# Side-chain changes in a nanobody designed against a YugN-like protein

The target is a YugN-like family protein.

Target sequence: MRFEATEFESLKVDLNRLDDIMESHGLVRAGQWDYERVTYDRKFEIREGIFYLRIQGLAVEGDVGKHDAVIQLMTPLLGKHYYPHGVEYGEGEEFPKHLVTSCEKLLADVKKDATNFAW

Starting nanobody, numbered sequentially rather than by an antibody scheme: QVQLQESGGGLVQAGGSLRLSCAASAALSDFLDTGWYRQAPGKERAAAAAAYSDGGTRAADSVKGRFTISRDNAKNTVYLQMNSLKPEDTAVYYCAALSSSRSKTYYWGQGTQVTVSS

Computed backbone of the complex, before any changes:
Amino acid sequence: MRFEATEFESLKVDLNRLDDIMESHGLVRAGQWDYERVTYDRKFEIREGIFYLRIQGLAVEGDVGKHDAVIQLMTPLLGKHYYPHGVEYGEGEEFPKHLVTSCEKLLADVKKDATNFAW
Amino acid sequence: QVQLQESGGGLVQAGGSLRLSCAASAALSDFLDTGWYRQAPGKERAAAAAAYSDGGTRAADSVKGRFTISRDNAKNTVYLQMNSLKPEDTAVYYCAALSSSRSKTYYWGQGTQVTVSS
Repeated sequence: MRFEATEFESLKVDLNRLDDIMESHGLVRAGQWDYERVTYDRKFEIREGIFYLRIQGLAVEGDVGKHDAVIQLMTPLLGKHYYPHGVEYGEGEEFPKHLVTSCEKLLADVKKDATNFAW
Repeated sequence: QVQLQESGGGLVQAGGSLRLSCAASAALSDFLDTGWYRQAPGKERAAAAAAYSDGGTRAADSVKGRFTISRDNAKNTVYLQMNSLKPEDTAVYYCAALSSSRSKTYYWGQGTQVTVSS
């Protein structure tokens, strides 16, 4: 599932500030080996299964290994974990309405915080 | 608790200059970055300039060549030199700093008003 209405792609934020914003909302860094992309994931373990909210960004200045990298955010994704195949972020997945609503609220709060630090 | 106090705002004619100061209650070496943000009437707060712990600086495209951020570590003070001011630079200017402590706390000043008249 894609959260296109969030308009995250309009935001550019310093990597250090972005890391703190995401951590404060329970998203943790993943994919440390990519010099151009940062990935933040929040896991949801609910009765309906295991789901991940994923927020990614691309370095538009510097790189992810640099202290002063500037990250342009990408459209947030919600995916379901399928053992053993991993997480499916593609279209056609059905998600519990209460989970989608919770993610929309969380993303609004992340956007508010990120906007305060945007370039 | 770190405190940031801005000063140096005011009313200035277009083409003029101002220097903003941000006095920190802690050593500037305690921060990963420091910066100046501004919020114009009816707009979202946006970064104007930043200074990083490695000595690098950055300015927003709208103010490049006109605004210069600098630091005085002995005085625990961050400066914003604003030259060739335009009416669109009218905003409340905020100092901000990101702590290098394990908590990674953001600190904000109360803001100082800059008004640029034509």

All structures and outcomes were computed rather than measured, with each effect resting on how a prediction model rated the interface.

## Trial 1: D33E and R58K

The binder's Asp33, in CDR1, formed a salt bridge with target Arg17 and lay near the like-charged Asp14. Its Arg58, in CDR2, packed against target Glu61, Val70 and Trp119, formed a salt bridge with Glu61 and hydrogen-bonded to the Asp68 backbone. Together the mutations were predicted to be damaging, and the starting design remained the current lead. The complex could not be modelled confidently. Both charges were preserved, so side-chain geometry may have mattered.

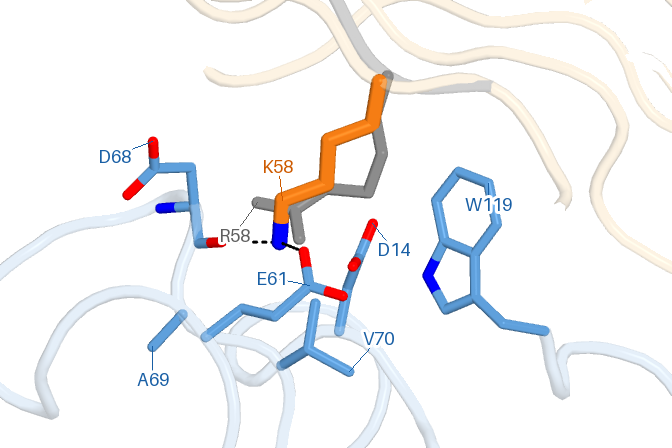
R58K near target Glu61, Asp68, Val70 and Trp119, with the old side chain gray, the new one orange and target residues blue. Throughout, dashed lines are the polar contacts of just the one model drawn; the text goes by what most predictions agree on, which may be fewer bonds.

## Trial 2: K104Y

Lys104, in the binder's CDR3, only grazed target Asp20. Predicted affinity was lower with tyrosine. No reliable pose emerged, but a flexible cation plausibly suited this acidic patch better than a neutral ring.

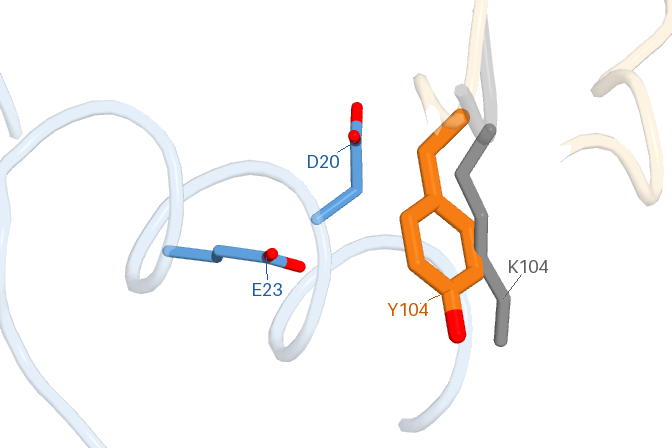
K104Y with target Asp20 and Glu23.

## Trial 3: A50G

The binder's Ala50, in CDR2, rested against target Trp119. The glycine variant was expected to be a weaker binder. Its placement was uncertain, though removing the methyl group probably cost nonpolar contact with the indole ring.

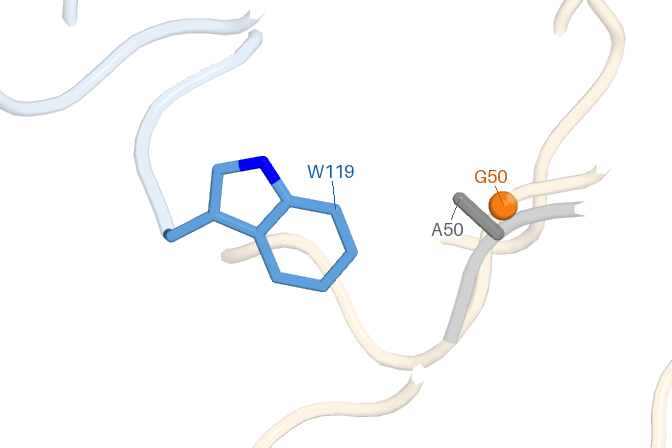
A50G beside target Trp119.

## Trial 4: D33E

The binder's Asp33, partner of target Arg17, was now lengthened on its own. This was predicted to be harmful, again without a trustworthy pose. The extra methylene may have fitted poorly near target Asp14 and Arg17. D33E alone could thus account for trial 1, leaving the effect of R58K unknown.

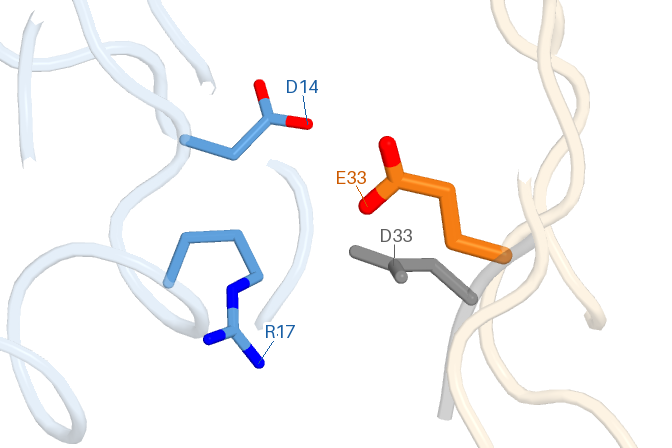
D33E with target Asp14 and Arg17.

## Trial 5: Y52N

Tyr52, in the binder's CDR2, hydrogen-bonded to target Asp14 and packed against Asp14 and Asp68. Predicted binding was weaker with asparagine. The model settled on no clear arrangement, but a short amide probably could not replace both the ring's surface and the hydroxyl's reach.

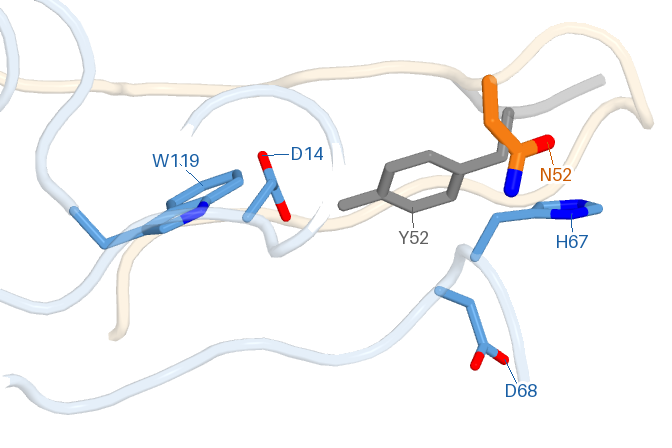
Y52N among target Asp14, His67, Asp68 and Trp119.

## Trial 6: L32W

The binder's Leu32, in CDR1, brushed target Asn16 and His67. Tryptophan was predicted to be damaging. With no dependable pose to inspect, crowding by the large ring was only a possible explanation.

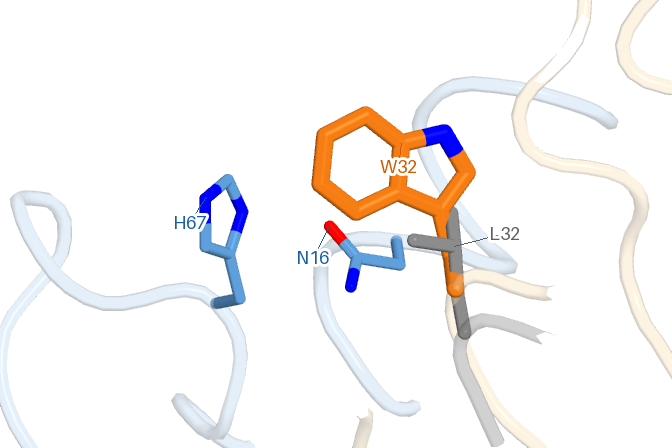
L32W near target Asn16 and His67.

## Trial 7: D33R

This mutation reversed the charge of the binder's Asp33, which sat by target Asp14 and Arg17. Predicted affinity was lower, and the docking was uncertain. Arginine might have repelled Arg17, although the glutamate result suggested that length was also a problem.

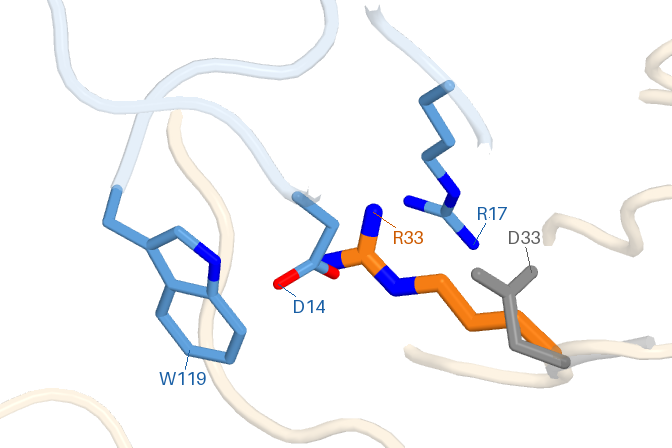
D33R, laid onto the earlier design's pose, with target Asp14, Arg17 and Trp119.

## Trial 8: L32T

The binder's Leu32, in light contact with target Asn16 and His67, became a smaller, more polar residue. The mutation was predicted to be tolerated, and the current lead stayed. Thr32 made no consistent target contact, suggesting that leucine's contacts had contributed little.

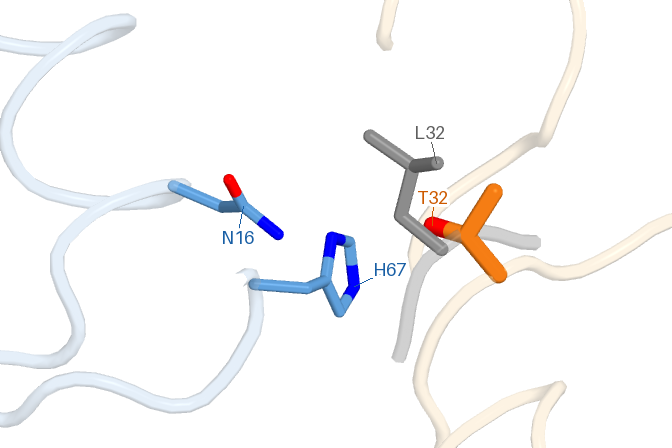
L32T with target Asn16 and His67.

## Trial 9: Y106L

Tyr106, in the binder's CDR3, hydrogen-bonded to the backbone of target Arg17 and packed against Arg17, Asp20 and Phe117. Leucine was predicted to be harmless but was not adopted. It kept only the Phe117 contact, and the binder's Arg58 stopped packing against target Glu61. The tyrosine apparently mattered less than its contacts implied.

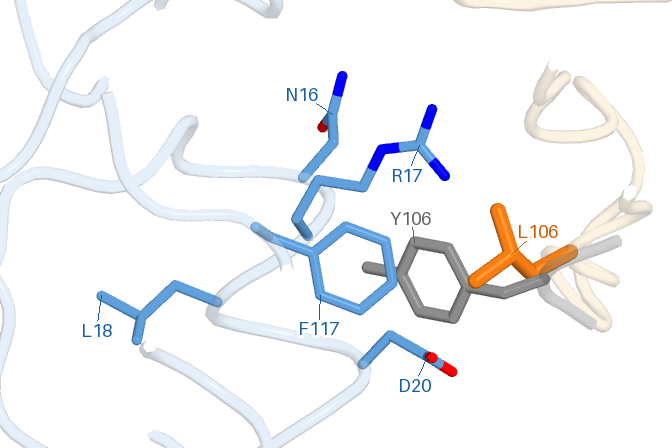
Y106L near target Arg17, Asp20 and Phe117.

## Trial 10: Y106N

The same binder tyrosine, lying against target Arg17, Asp20 and Phe117, was replaced by a small amide. Predicted affinity was much higher, and this variant became the current lead.

Asn106 hydrogen-bonded to Arg17 and packed against Phe117, while the binder's Leu98 gained contact with Asp20. Arg17 lost its salt bridge with binder Asp33 and its packing with binder Tyr37. Since leucine had brought no gain, removing the ring seemed insufficient. A compact polar partner for Arg17 was the likelier explanation.

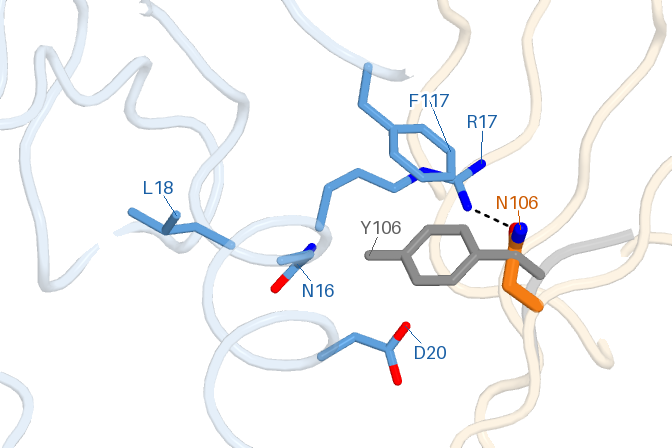
Y106N near target Arg17, Asp20 and Phe117.

## Trial 11: A50V

The binder's Ala50, touching target Trp119, received a larger, branched side chain. This was predicted to be advantageous, and A50V joined Y106N in the current lead. Val50 still packed against Trp119, and the salt bridge from binder Asp33 to target Arg17 returned. The progression from glycine through alanine to valine suggested that more nonpolar surface against the indole helped.

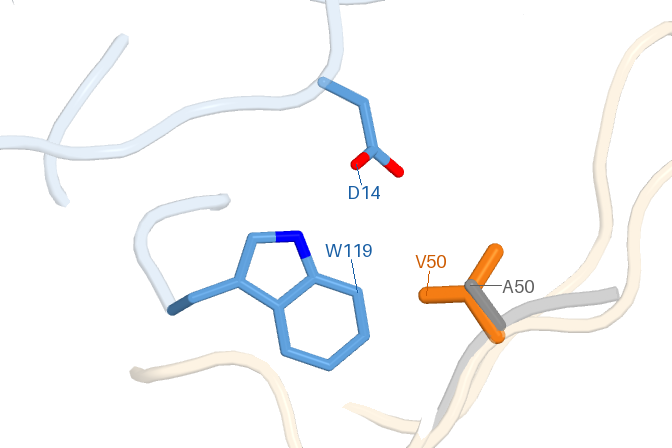
A50V with target Asp14 and Trp119.

## Trial 12: K104R

The binder's Lys104, barely reaching target Asp20, was exchanged for another cation. Predicted binding was essentially unchanged, so lysine stayed. Arg104 only skimmed target Asp19 and Asp20, consistent with either positive side chain suiting this patch.

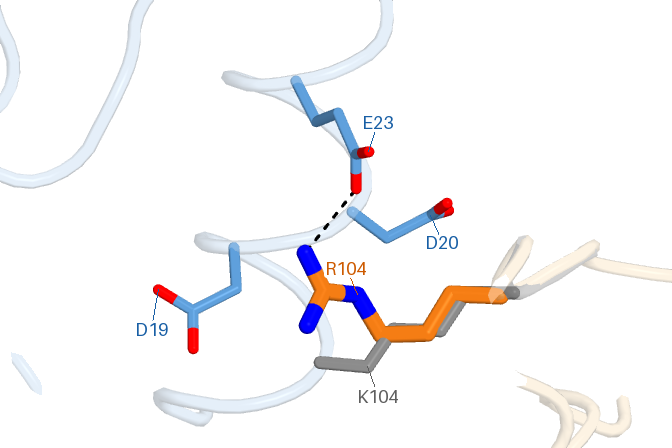
K104R near target Asp19, Asp20 and Glu23.

## Trial 13: A97G

Ala97, in the binder's CDR3, had marginal contact with target Arg17. Glycine was predicted to be tolerated and was not carried forward. The contact stayed marginal, so the methyl group probably added little.

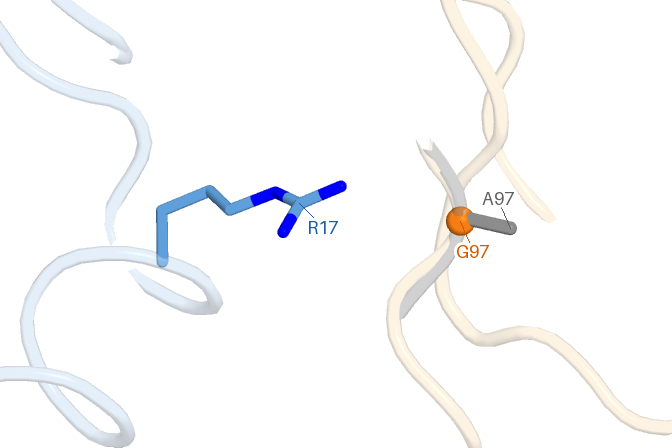
A97G beside target Arg17.

## Trial 14: S100A

Ser100, in the binder's CDR3, had no lasting contact with the target. Alanine left predicted affinity about the same and was set aside. It made no steady contact either, as might be expected outside the interface.

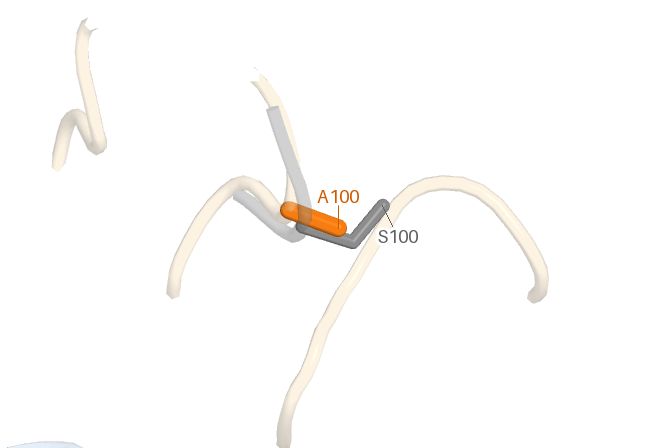
S100A, with no target residue close enough to draw.

## Trial 15: L32N

In the current lead, the binder's Leu32 just reached target Asn16. The asparagine variant was expected to be a weaker binder. Asn32 kept that faint contact, while binder Tyr52 lost its packing against target Asp68. Threonine had been tolerated, so polarity alone did not explain this, and an indirect effect on the loops was possible.

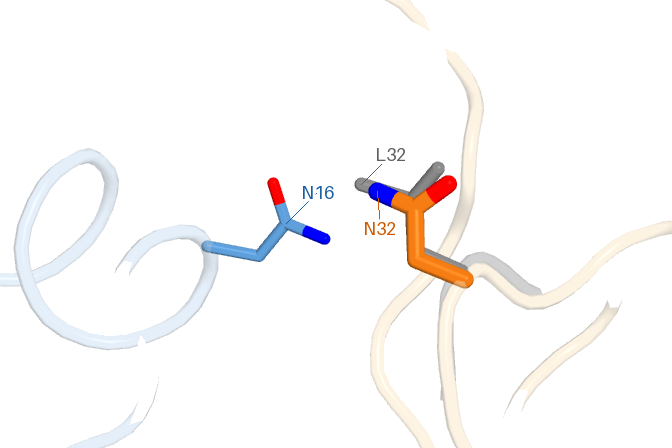
L32N beside target Asn16.

## Trial 16: L32I and K104R

The binder's Leu32 and Lys104 lightly touched target Asn16 and Asp20, respectively. The paired mutations were predicted to be harmless, and neither was kept. Ile32 packed against Asn16 and Arg104 formed a salt bridge with target Asp19, yet these added contacts brought no predicted gain.

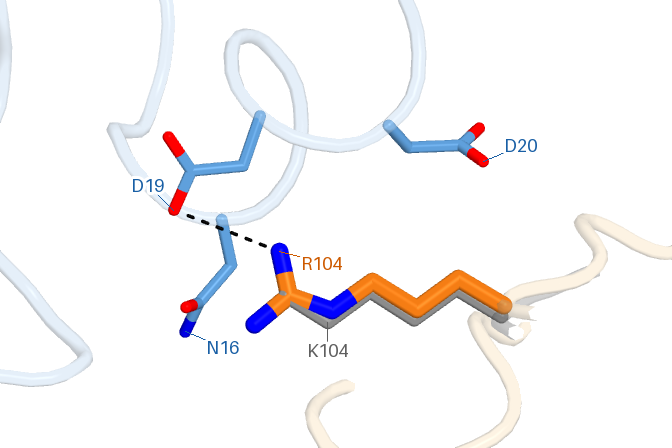
K104R with target Asn16, Asp19 and Asp20.

## Trial 17: S53D

Ser53, in the binder's CDR2, lay at the edge of contact with target His67. Predicted affinity was similar with aspartate, and the current lead stood. Asp53 hydrogen-bonded to His67, but the cost of stripping water from a carboxylate may have offset that bond.

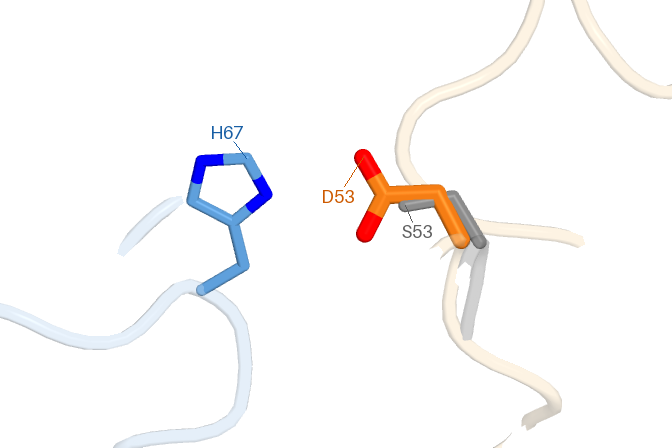
S53D beside target His67.

## Trial 18: D33T and A97E

The binder's Asp33 formed a salt bridge with target Arg17 near the like-charged Asp14, while its Ala97 grazed Arg17. The combination was predicted to be helpful, and both mutations entered the current lead.

Thr33 only brushed Asn16 and Arg17, and Glu97 barely reached Arg17. Binder Thr105 gained a hydrogen bond to target Asp20, while binder Asn106 lost its packing against Phe117. The pair may have relieved repulsion from Asp14 while keeping a negative charge near Arg17. Neither mutation was tested alone, so the credit could not be divided.

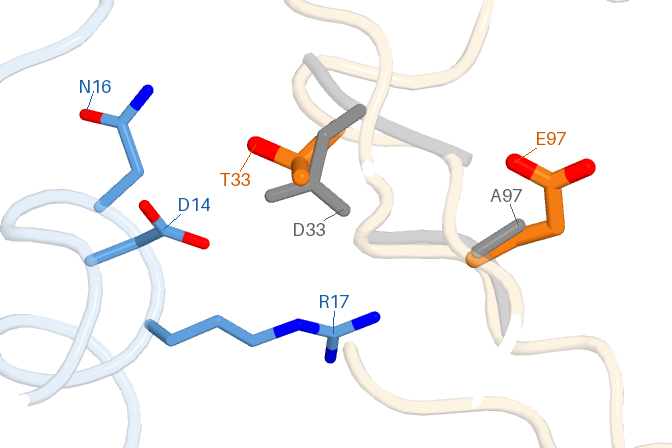
D33T and A97E with target Asp14, Asn16 and Arg17.

## What this target wants from a binder

The best design carried D33T, A50V, A97E and Y106N. Its interface was modelled confidently, and its predicted binding was far stronger than that of the starting nanobody.

Final sequence: QVQLQESGGGLVQAGGSLRLSCAASAALSDFLTTGWYRQAPGKERAAAAVAYSDGGTRAADSVKGRFTISRDNAKNTVYLQMNSLKPEDTAVYYCAELSSSRSKTNYWGQGTQVTVSS

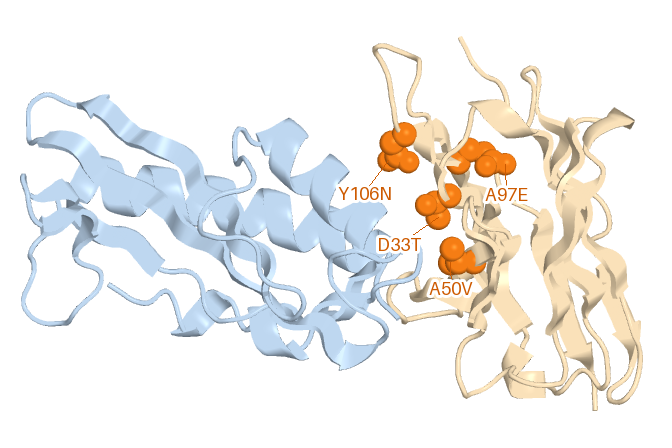
The final complex, with the target pale blue, the binder pale orange and side chains that differ from the start as orange spheres.

The predictions favored nonpolar cover for the target's C-terminal aromatic residues. Binder Ala47, Val50, Ala60 and Arg58 surrounded Trp119, with valine the best residue tried at position 50. Binder Tyr37 and Trp108 packed against Phe117, and Ala47 made a backbone hydrogen bond to target Ala118. Of these contacts, only position 50 was tested alone.

Around target Arg17 and Asp20, the predictions favored compact polar partners, above all asparagine at binder position 106, accompanied by Thr105 and packing from Leu98. Threonine at 33 was favored together with glutamate at 97. Near the target's other acidic residues, the binder retained Tyr52 against Asp14 and Asp68, and Arg58 in salt bridges with Glu61 and Asp68.

The predictions argued against long charged side chains at binder position 33, glycine at 50, asparagine at 52, tyrosine at 104, and tryptophan or asparagine at 32. Extra contacts from positions 32, 53 and 104 offered no predicted advantage.